Substitutions in a nanobody against a bacterial cupin domain-containing protein

The starting design is a nanobody that rests against strands and loops of a bacterial cupin domain-containing protein, using all three CDRs. All structures and outcomes here are predicted, not measured.

Target: MEQLVEVINLWADEEGVSHFRDIKIPLNAHPMGGALSEPLKTSGLWFRQTEENQDLGWHPAPRRQLVVTLSGGVAELTASDGEARLIHPGDIVLVEDTFGQGHKSKAFDGLPRNSIFIALED

Starting nanobody: QVQLVESGGSLVQPGGSLRLSCAASGRTFSIRDIGWFRQAPGKEREFVAAIYWKTGITNYADSAKGRFTLSRDNTKNTVYLQMNSLKPDDTAVYYCAALLSSRVPTYPEYYDYWGQGTQVTVSS

Predicted starting complex, target first:
């Protein structure tokens, strides 16, 4: 079994158009058991709760960050190239579309979500 | 590789019920969604319903809401589509398919593996 963590990446090209891609974070065997990635440097962390029936228009990400969905409903994220993804509890999104048109987000099933935002250092 | 085999298609009278099965085998841990699509003669393949493999969260086309129920048997790697209150317009070949990416489950072109199809005919 490959040891990796899958991350959905939302990023912006040179023209400011956002896109999705899939990133695989490799994990290495750990001397104490299990597996661990290389460390990521972070600058801050927020707990976030969305409202029922969230529906946000186009906006860029406020910063380069991981969004970890912990519980609740399903989010629909739409990139400005027209592609959409459904984000379920347990999914990790690396949001990097910090300029350009950004993305839309809405509560696909109308339910609120609990998440963690983790700002990454460059 | 994932293999999918549909079963349960039949001739049924309007207002009747039918349960379709989709048995998955192979690398089933890679499946993100199982979707059901249907295709009537001369029409494009259309989304019916999808179920998220891990949690059982479902997504239904408007034409299926309230009449169709999608469920998973975790012990058998099998997904069931229960179809109630069937109408002549439901006549089609029904396909199950496996989606391995985080793309939305409503577009057939995103699906990686497909079954051979099972015929459902709703007629007097």
């Amino acid at each position: 079994m490959e040891q990796l963590v899958e991350v959905i990446n939302l990023w912006a090209d040179e023209e400011g158009v956002s896109h999705f891609r899939d990133i695989k974070i490799p994990l290495n065997a750990h001397p104490m058991g299990g597996a661990l990635s290389e460390p990521l440097k972070t600058s801050g962390l927020w707990f976030r709760q969305t409202e029922e029936n969230q529906d946000l228009g186009w906006h860029p990400a406020p910063r380069r960050q991981l969004v970890v969905t912990l519980s609740g409903g399903v989010a629909e994220l739409t990139a400005s190239d027209g592609e959409a993804r459904l984000i379920h509890p347990g999914d990790i999104v690396l949001v990097e579309d910090t300029f350009g048109q950004g993305h839309k987000s809405k509560a696909f099933d109308g339910l609120p979500r609990n998440s963690i935002f983790i700002a990454l250092e460059d | 590789q994932v293999q999918l085999v549909e079963s349960g298609g039949s001739l049924v009278q309007p207002g009747g019920s039918l349960r379709l099965s989709c048995a998955a085998s192979g690398r089933t841990f890679s499946i993100r969604d199982i979707g059901w699509f249907r295709q009537a003669p001369g029409k494009e393949r259309e989304f019916v319903a999808a179920i998220y493999w891990k949690t059982g969260i479902t997504n239904y086309a408007d034409s299926a809401k309230g009449r169709f129920t999608l469920s998973r048997d975790n012990t058998k790697n099998t997904v069931y589509l229960q179809m109630n209150s069937l109408k002549p317009d439901d006549t089609a070949v029904y396909y199950c398919a496996a989606l391995l990416s985080s793309r939305v489950p409503t577009y057939p072109e995103y699906y990686d593996y497909w079954g051979q199809g099972t015929q459902v005919t709703v007629s007097s």

Numbering is sequential along each chain, not by an antibody scheme. In CDR1, R32 hydrogen-bonds to the backbone of target L86 and forms a salt bridge with target D91. In CDR2, Y52 and N59 lean on target H88 and F108, respectively. CDR3 residues S102 to P105 run along the target's E83 to L86 strand.

Round 1 is R32->F + S102->L. R32 holds target L86 and D91, while S102 touches target I8 and hydrogen-bonds to target R85. Predicted binding is far weaker, and the starting sequence remains the working design. No reliable pose emerges, plausibly because neither hydrophobic replacement can supply the polar side-chain bonds.

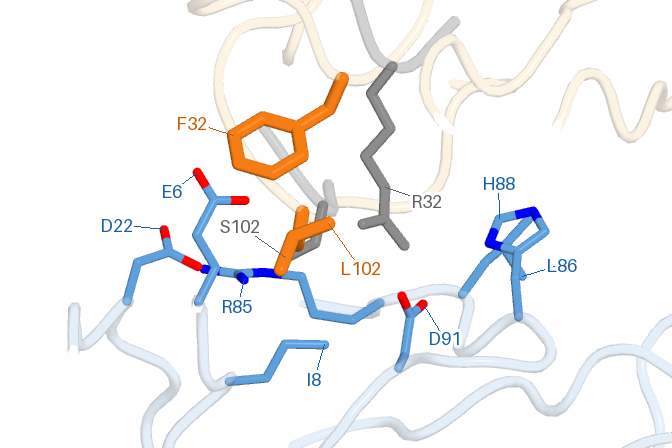
R32->F and S102->L near target I8, R85, L86 and D91, with old side chains gray, new ones orange and target residues blue. Dashes in these pictures mark polar contacts in a single prediction; the description keeps to bonds found in a majority of the models.

Round 2 tries R32->F + P105->S, where both old residues contact target L86. The variant is much less likely to bind, by the model. It cannot be placed with confidence. Losing the arginine's charge or the proline's rigidity could each be responsible.

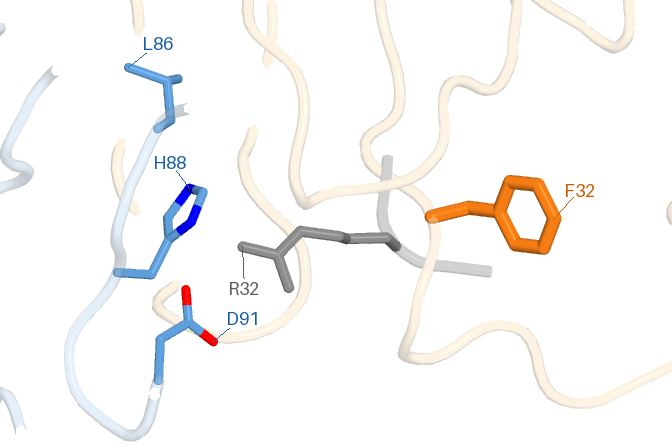
R32->F beside target L86, H88 and D91.

Round 3, D33->E + S101->T, changes residues with no consistent target contact. Predicted binding is about the same, and neither substitution is kept. E33 only grazes target L86 and H88, and T101 finds no partner, which fits conservative changes at the rim of an interface.

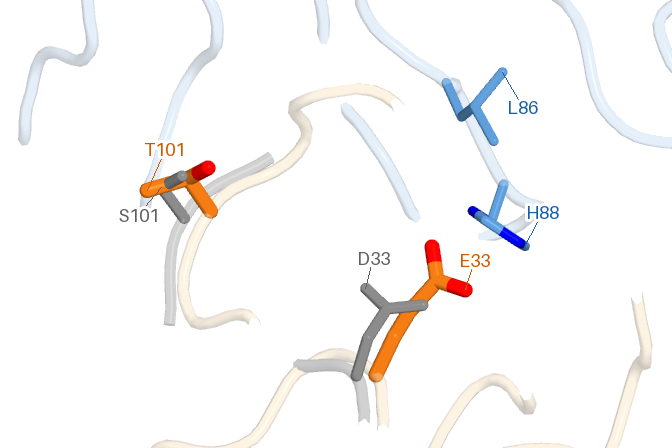
D33->E and S101->T with target L86 and H88.

Round 4 is R32->K + N59->S, replacing the partners of target L86, D91 and F108. It is expected to reduce affinity sharply, and the pose becomes uncertain. Lysine keeps the charge but lacks arginine's broad hydrogen-bonding group, which may matter here, though shortening residue 59 could also contribute.

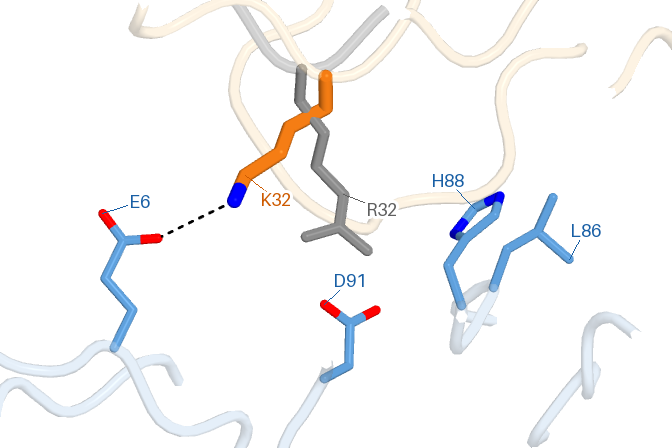
R32->K near target L86, H88 and D91.

Round 5 makes W53->L + R103->K. W53 has no lasting contact, while R103 forms a salt bridge with target E83 but also lies against the positively charged target R85. Predicted binding is stronger, and this becomes the working design. L53 stays out of contact, and K103 rests against both target residues without the salt bridge or the close approach of like charges. Reduced repulsion is a reasonable explanation, although the substitutions are not tested separately.

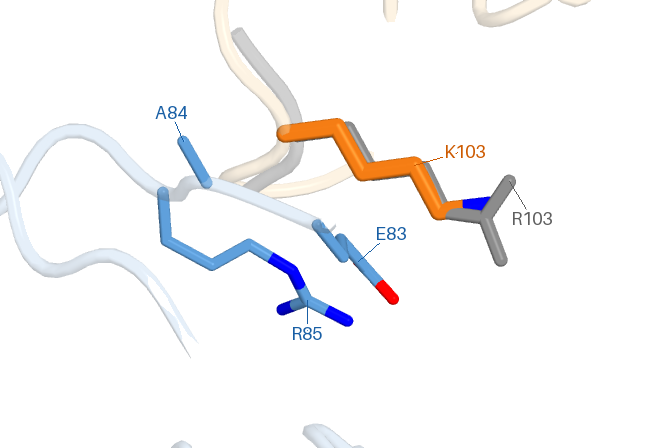
R103->K beside target E83, A84 and R85.

Round 6 tests S101->V + T106->S, at positions that do not steadily touch the target. By the model, binding is much less likely, so the pair is dropped. Neither new residue makes steady contact. Elsewhere, binder R32 gains a hydrogen bond to target H88, and binder V104 loses its backbone hydrogen bond with target A84. CDR3 may have shifted, but the contacts hardly explain so large a loss.

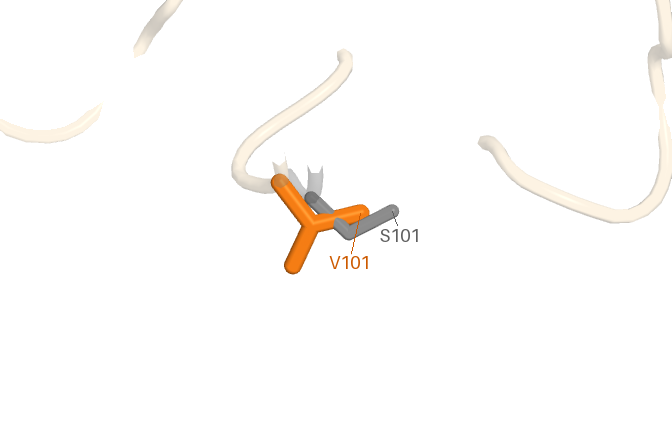
S101->V, with no target residue close enough to draw.

Round 7 is N59->W + S102->F. N59 touches target F108, while S102 nestles against target I8 and R85, hydrogen-bonds to that arginine and pairs backbone to backbone with target L86. Predicted binding is much weaker. There is no trustworthy pose to inspect, but a ring may well be too bulky for the serine's site.

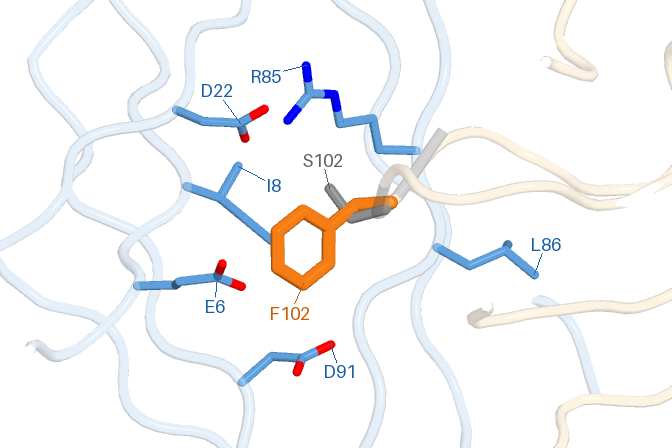
S102->F among target I8, D22, R85 and L86.

Round 8 combines Y52->S + S101->V + Y110->N. Y52 leans on target H88, S101 has no steady partner, and Y110 skims target E83. The set is expected to enhance affinity and is carried forward. S52 now only brushes target H88, V101 meets target D22, and N110 has no steady contact. Binder K54 gains a salt bridge with target D91, and binder T55 settles against target H88 with a hydrogen bond. Meanwhile, binder V104 loses its backbone bond with target A84 and its contact with target R85. Removing the bulky Y52 may let CDR2 sit closer, but no single substitution can take the credit.

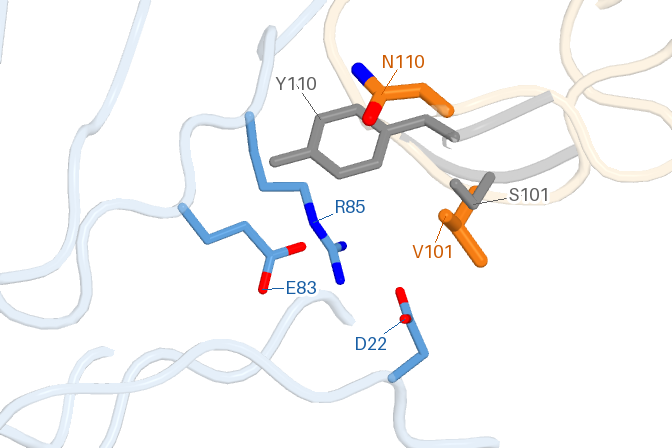
S101->V and Y110->N with target D22, E83 and R85.

Round 9 tries R32->N + N59->S + S102->G. R32 and S102 still grip the target around L86, and N59 now just grazes target F108. This variant is far less likely to bind, by the model, and has no dependable pose. Asparagine cannot form the salt bridge and glycine has no hydroxyl, so either could be costly.

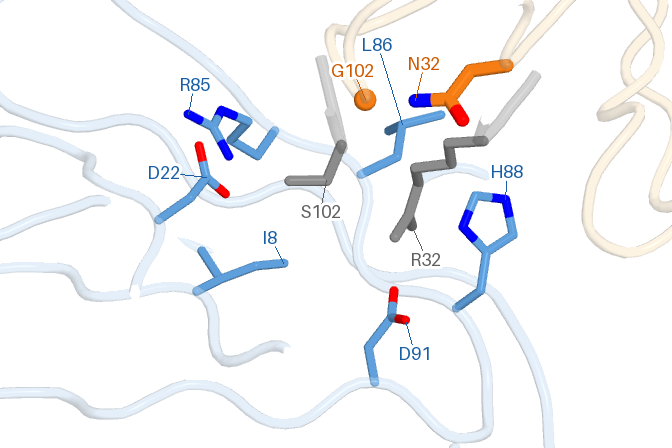
R32->N and S102->G near target I8, R85, L86 and D91.

Round 10 is N59->L + T106->S, starting from that faint contact between N59 and target F108 and no steady one at T106. Predicted binding is stronger, and both substitutions join the working design. L59 now sits against the target's F108 ring, while S106 remains without a partner. A hydrophobic side chain meeting an aromatic one is the likeliest reason. Both substitutions from round 6 are now present, so their effect appears to depend on the surrounding sequence.

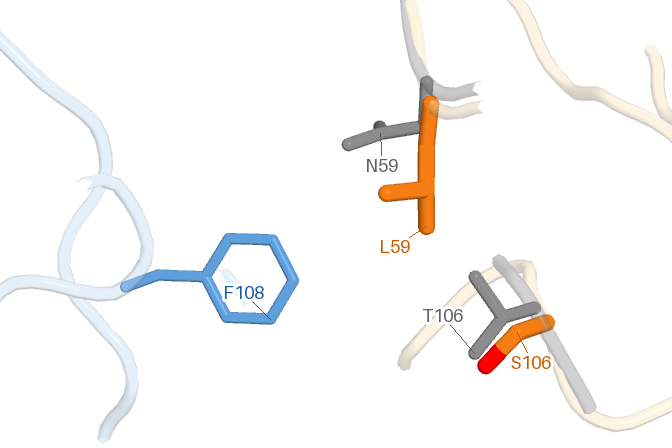
N59->L and T106->S with target F108.

Round 11 makes L59->Q + K103->D, where the old residues lie against target F108 and R85, respectively. The pair is expected to reduce affinity greatly, and no convincing pose is found. Glutamine may suit the ring less well than leucine, and aspartate could be repelled by target E83 even with target R85 nearby.

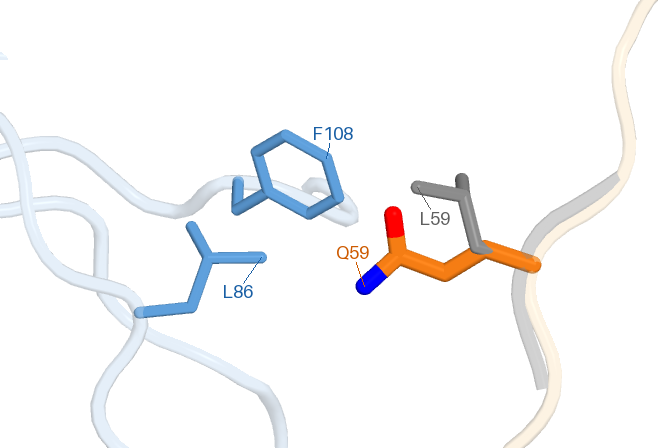
L59->Q near target L86 and F108, laid onto the earlier design's pose.

Round 12 tests S102->T + P105->T. S102 contacts target I8, R85 and L86, and P105 rests on that same leucine. Predicted binding is far weaker, with no clear placement. Threonine keeps a hydroxyl at 102, but its extra methyl may crowd the site, and losing proline may loosen the loop.

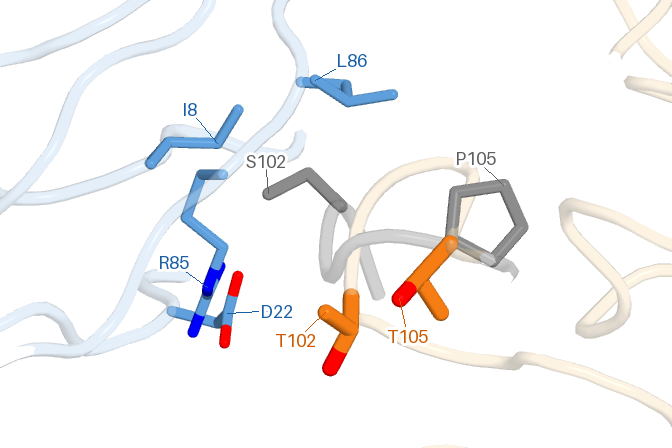
S102->T and P105->T near target I8, R85 and L86, laid onto the earlier design's pose.

Round 13 is I57->V + V101->D. In the working design, I57 lies against target V74 and H88, and V101 against target D22. The model makes this variant much less likely to bind. V57 scarcely reaches target V74, and D101 puts a negative charge beside target D22. Binder R32 loses its hydrogen bond to target L86, though binder K54 picks up contact with target G90. Repulsion and poorer packing are both plausible causes.

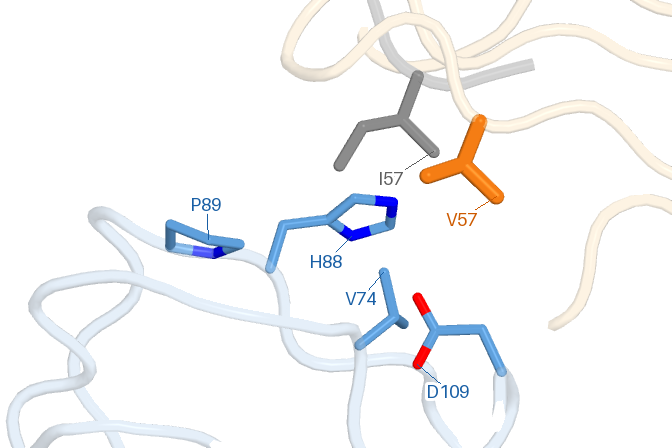
I57->V beside target V74, H88 and P89.

Round 14 tries S102->R + V104->T. S102 is bonded to target R85 and L86, and V104 covers target A84 and L86. Predicted binding is much weaker, and the pose is unresolved. Arginine would bring bulk and like charge next to target R85, while threonine would put a hydroxyl on a hydrophobic patch.

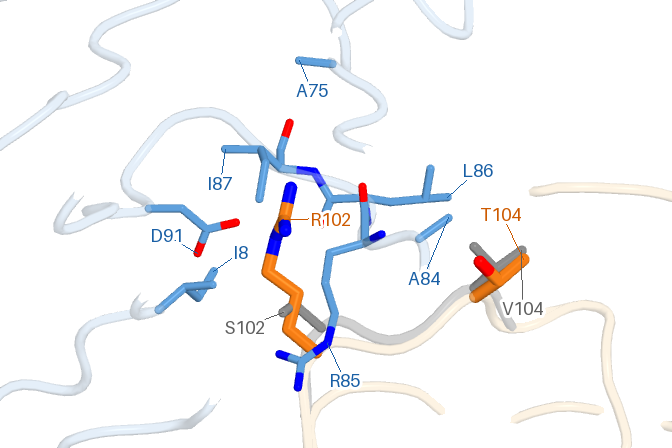
S102->R and V104->T near target I8, A84, R85 and L86, laid onto the earlier design's pose.

Round 15, R32->T + L59->M, replaces the arginine bonded to target L86 and D91 and the leucine on target F108. It is expected to reduce affinity steeply, and gives no reliable pose. Methionine is still hydrophobic, so the short, uncharged threonine is the likelier cause, though it is not isolated.

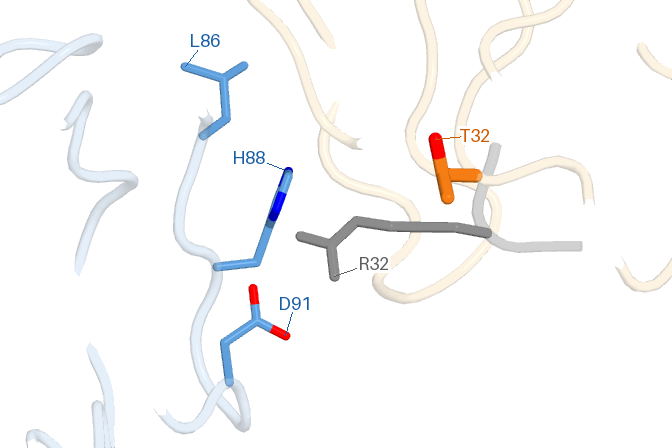
R32->T near target L86, H88 and D91.

Round 16 swaps isomers with I57->L + L59->I. I57 touches target V74 and H88, and L59 touches target F108. Predicted binding is far weaker. Both new residues contact target F108, so residue 57 has left its former partners. Binder T55 loses its hydrogen bond to target H88, while binder K54 gains contact with target G90. With size unchanged, side-chain branching seems to govern how CDR2 sits.

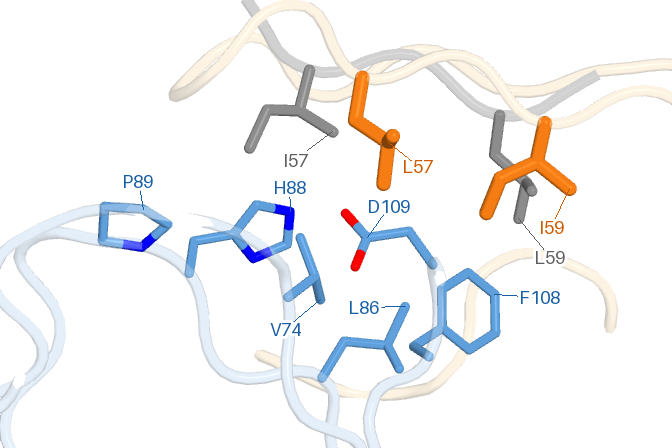
I57->L and L59->I with target V74, H88 and F108.

The best design overall is the working design from round 10, with far stronger predicted binding than the start and a confidently modelled interface. It carries Y52->S + W53->L + N59->L + S101->V + R103->K + T106->S + Y110->N.

Final nanobody: QVQLVESGGSLVQPGGSLRLSCAASGRTFSIRDIGWFRQAPGKEREFVAAISLKTGITLYADSAKGRFTLSRDNTKNTVYLQMNSLKPDDTAVYYCAALLVSKVPSYPENYDYWGQGTQVTVSS

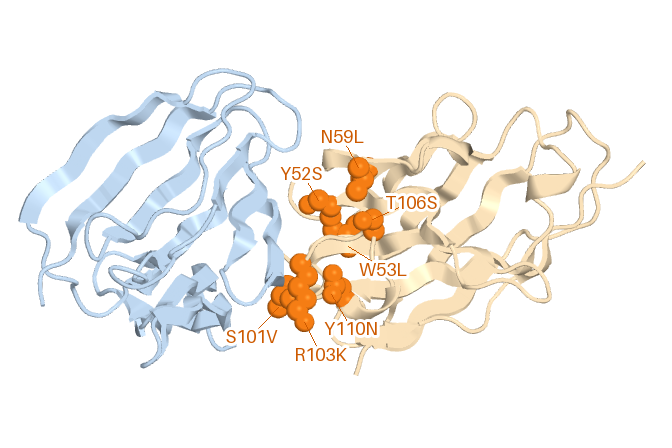
The final complex, with the target pale blue, the binder pale orange and side chains that differ from the start as orange spheres.

For this target, the predictions favor a binder that holds the strand around target L86. That means arginine at binder position 32, reaching that backbone and target D91, and a small serine at 102, bonded to target R85 and L86. Binder V104 and P105 supply nonpolar contact alongside. Every variant that replaces one of these four residues loses its pose, although each also carries another substitution.

In CDR2, the predictions favor a small residue at 52, with K54 pairing with target D91 and T55 bonding to target H88. They also favor hydrophobic side chains of the matching shape: isoleucine at 57 for target V74 and H88, and leucine at 59 for target F108. In CDR3, they lean toward valine at 101 and lysine at 103. The things to avoid appear to be acidic side chains near target D22 or E83, extra bulk at binder position 102, and the assumption that a conservative swap in a close-fitting site is harmless.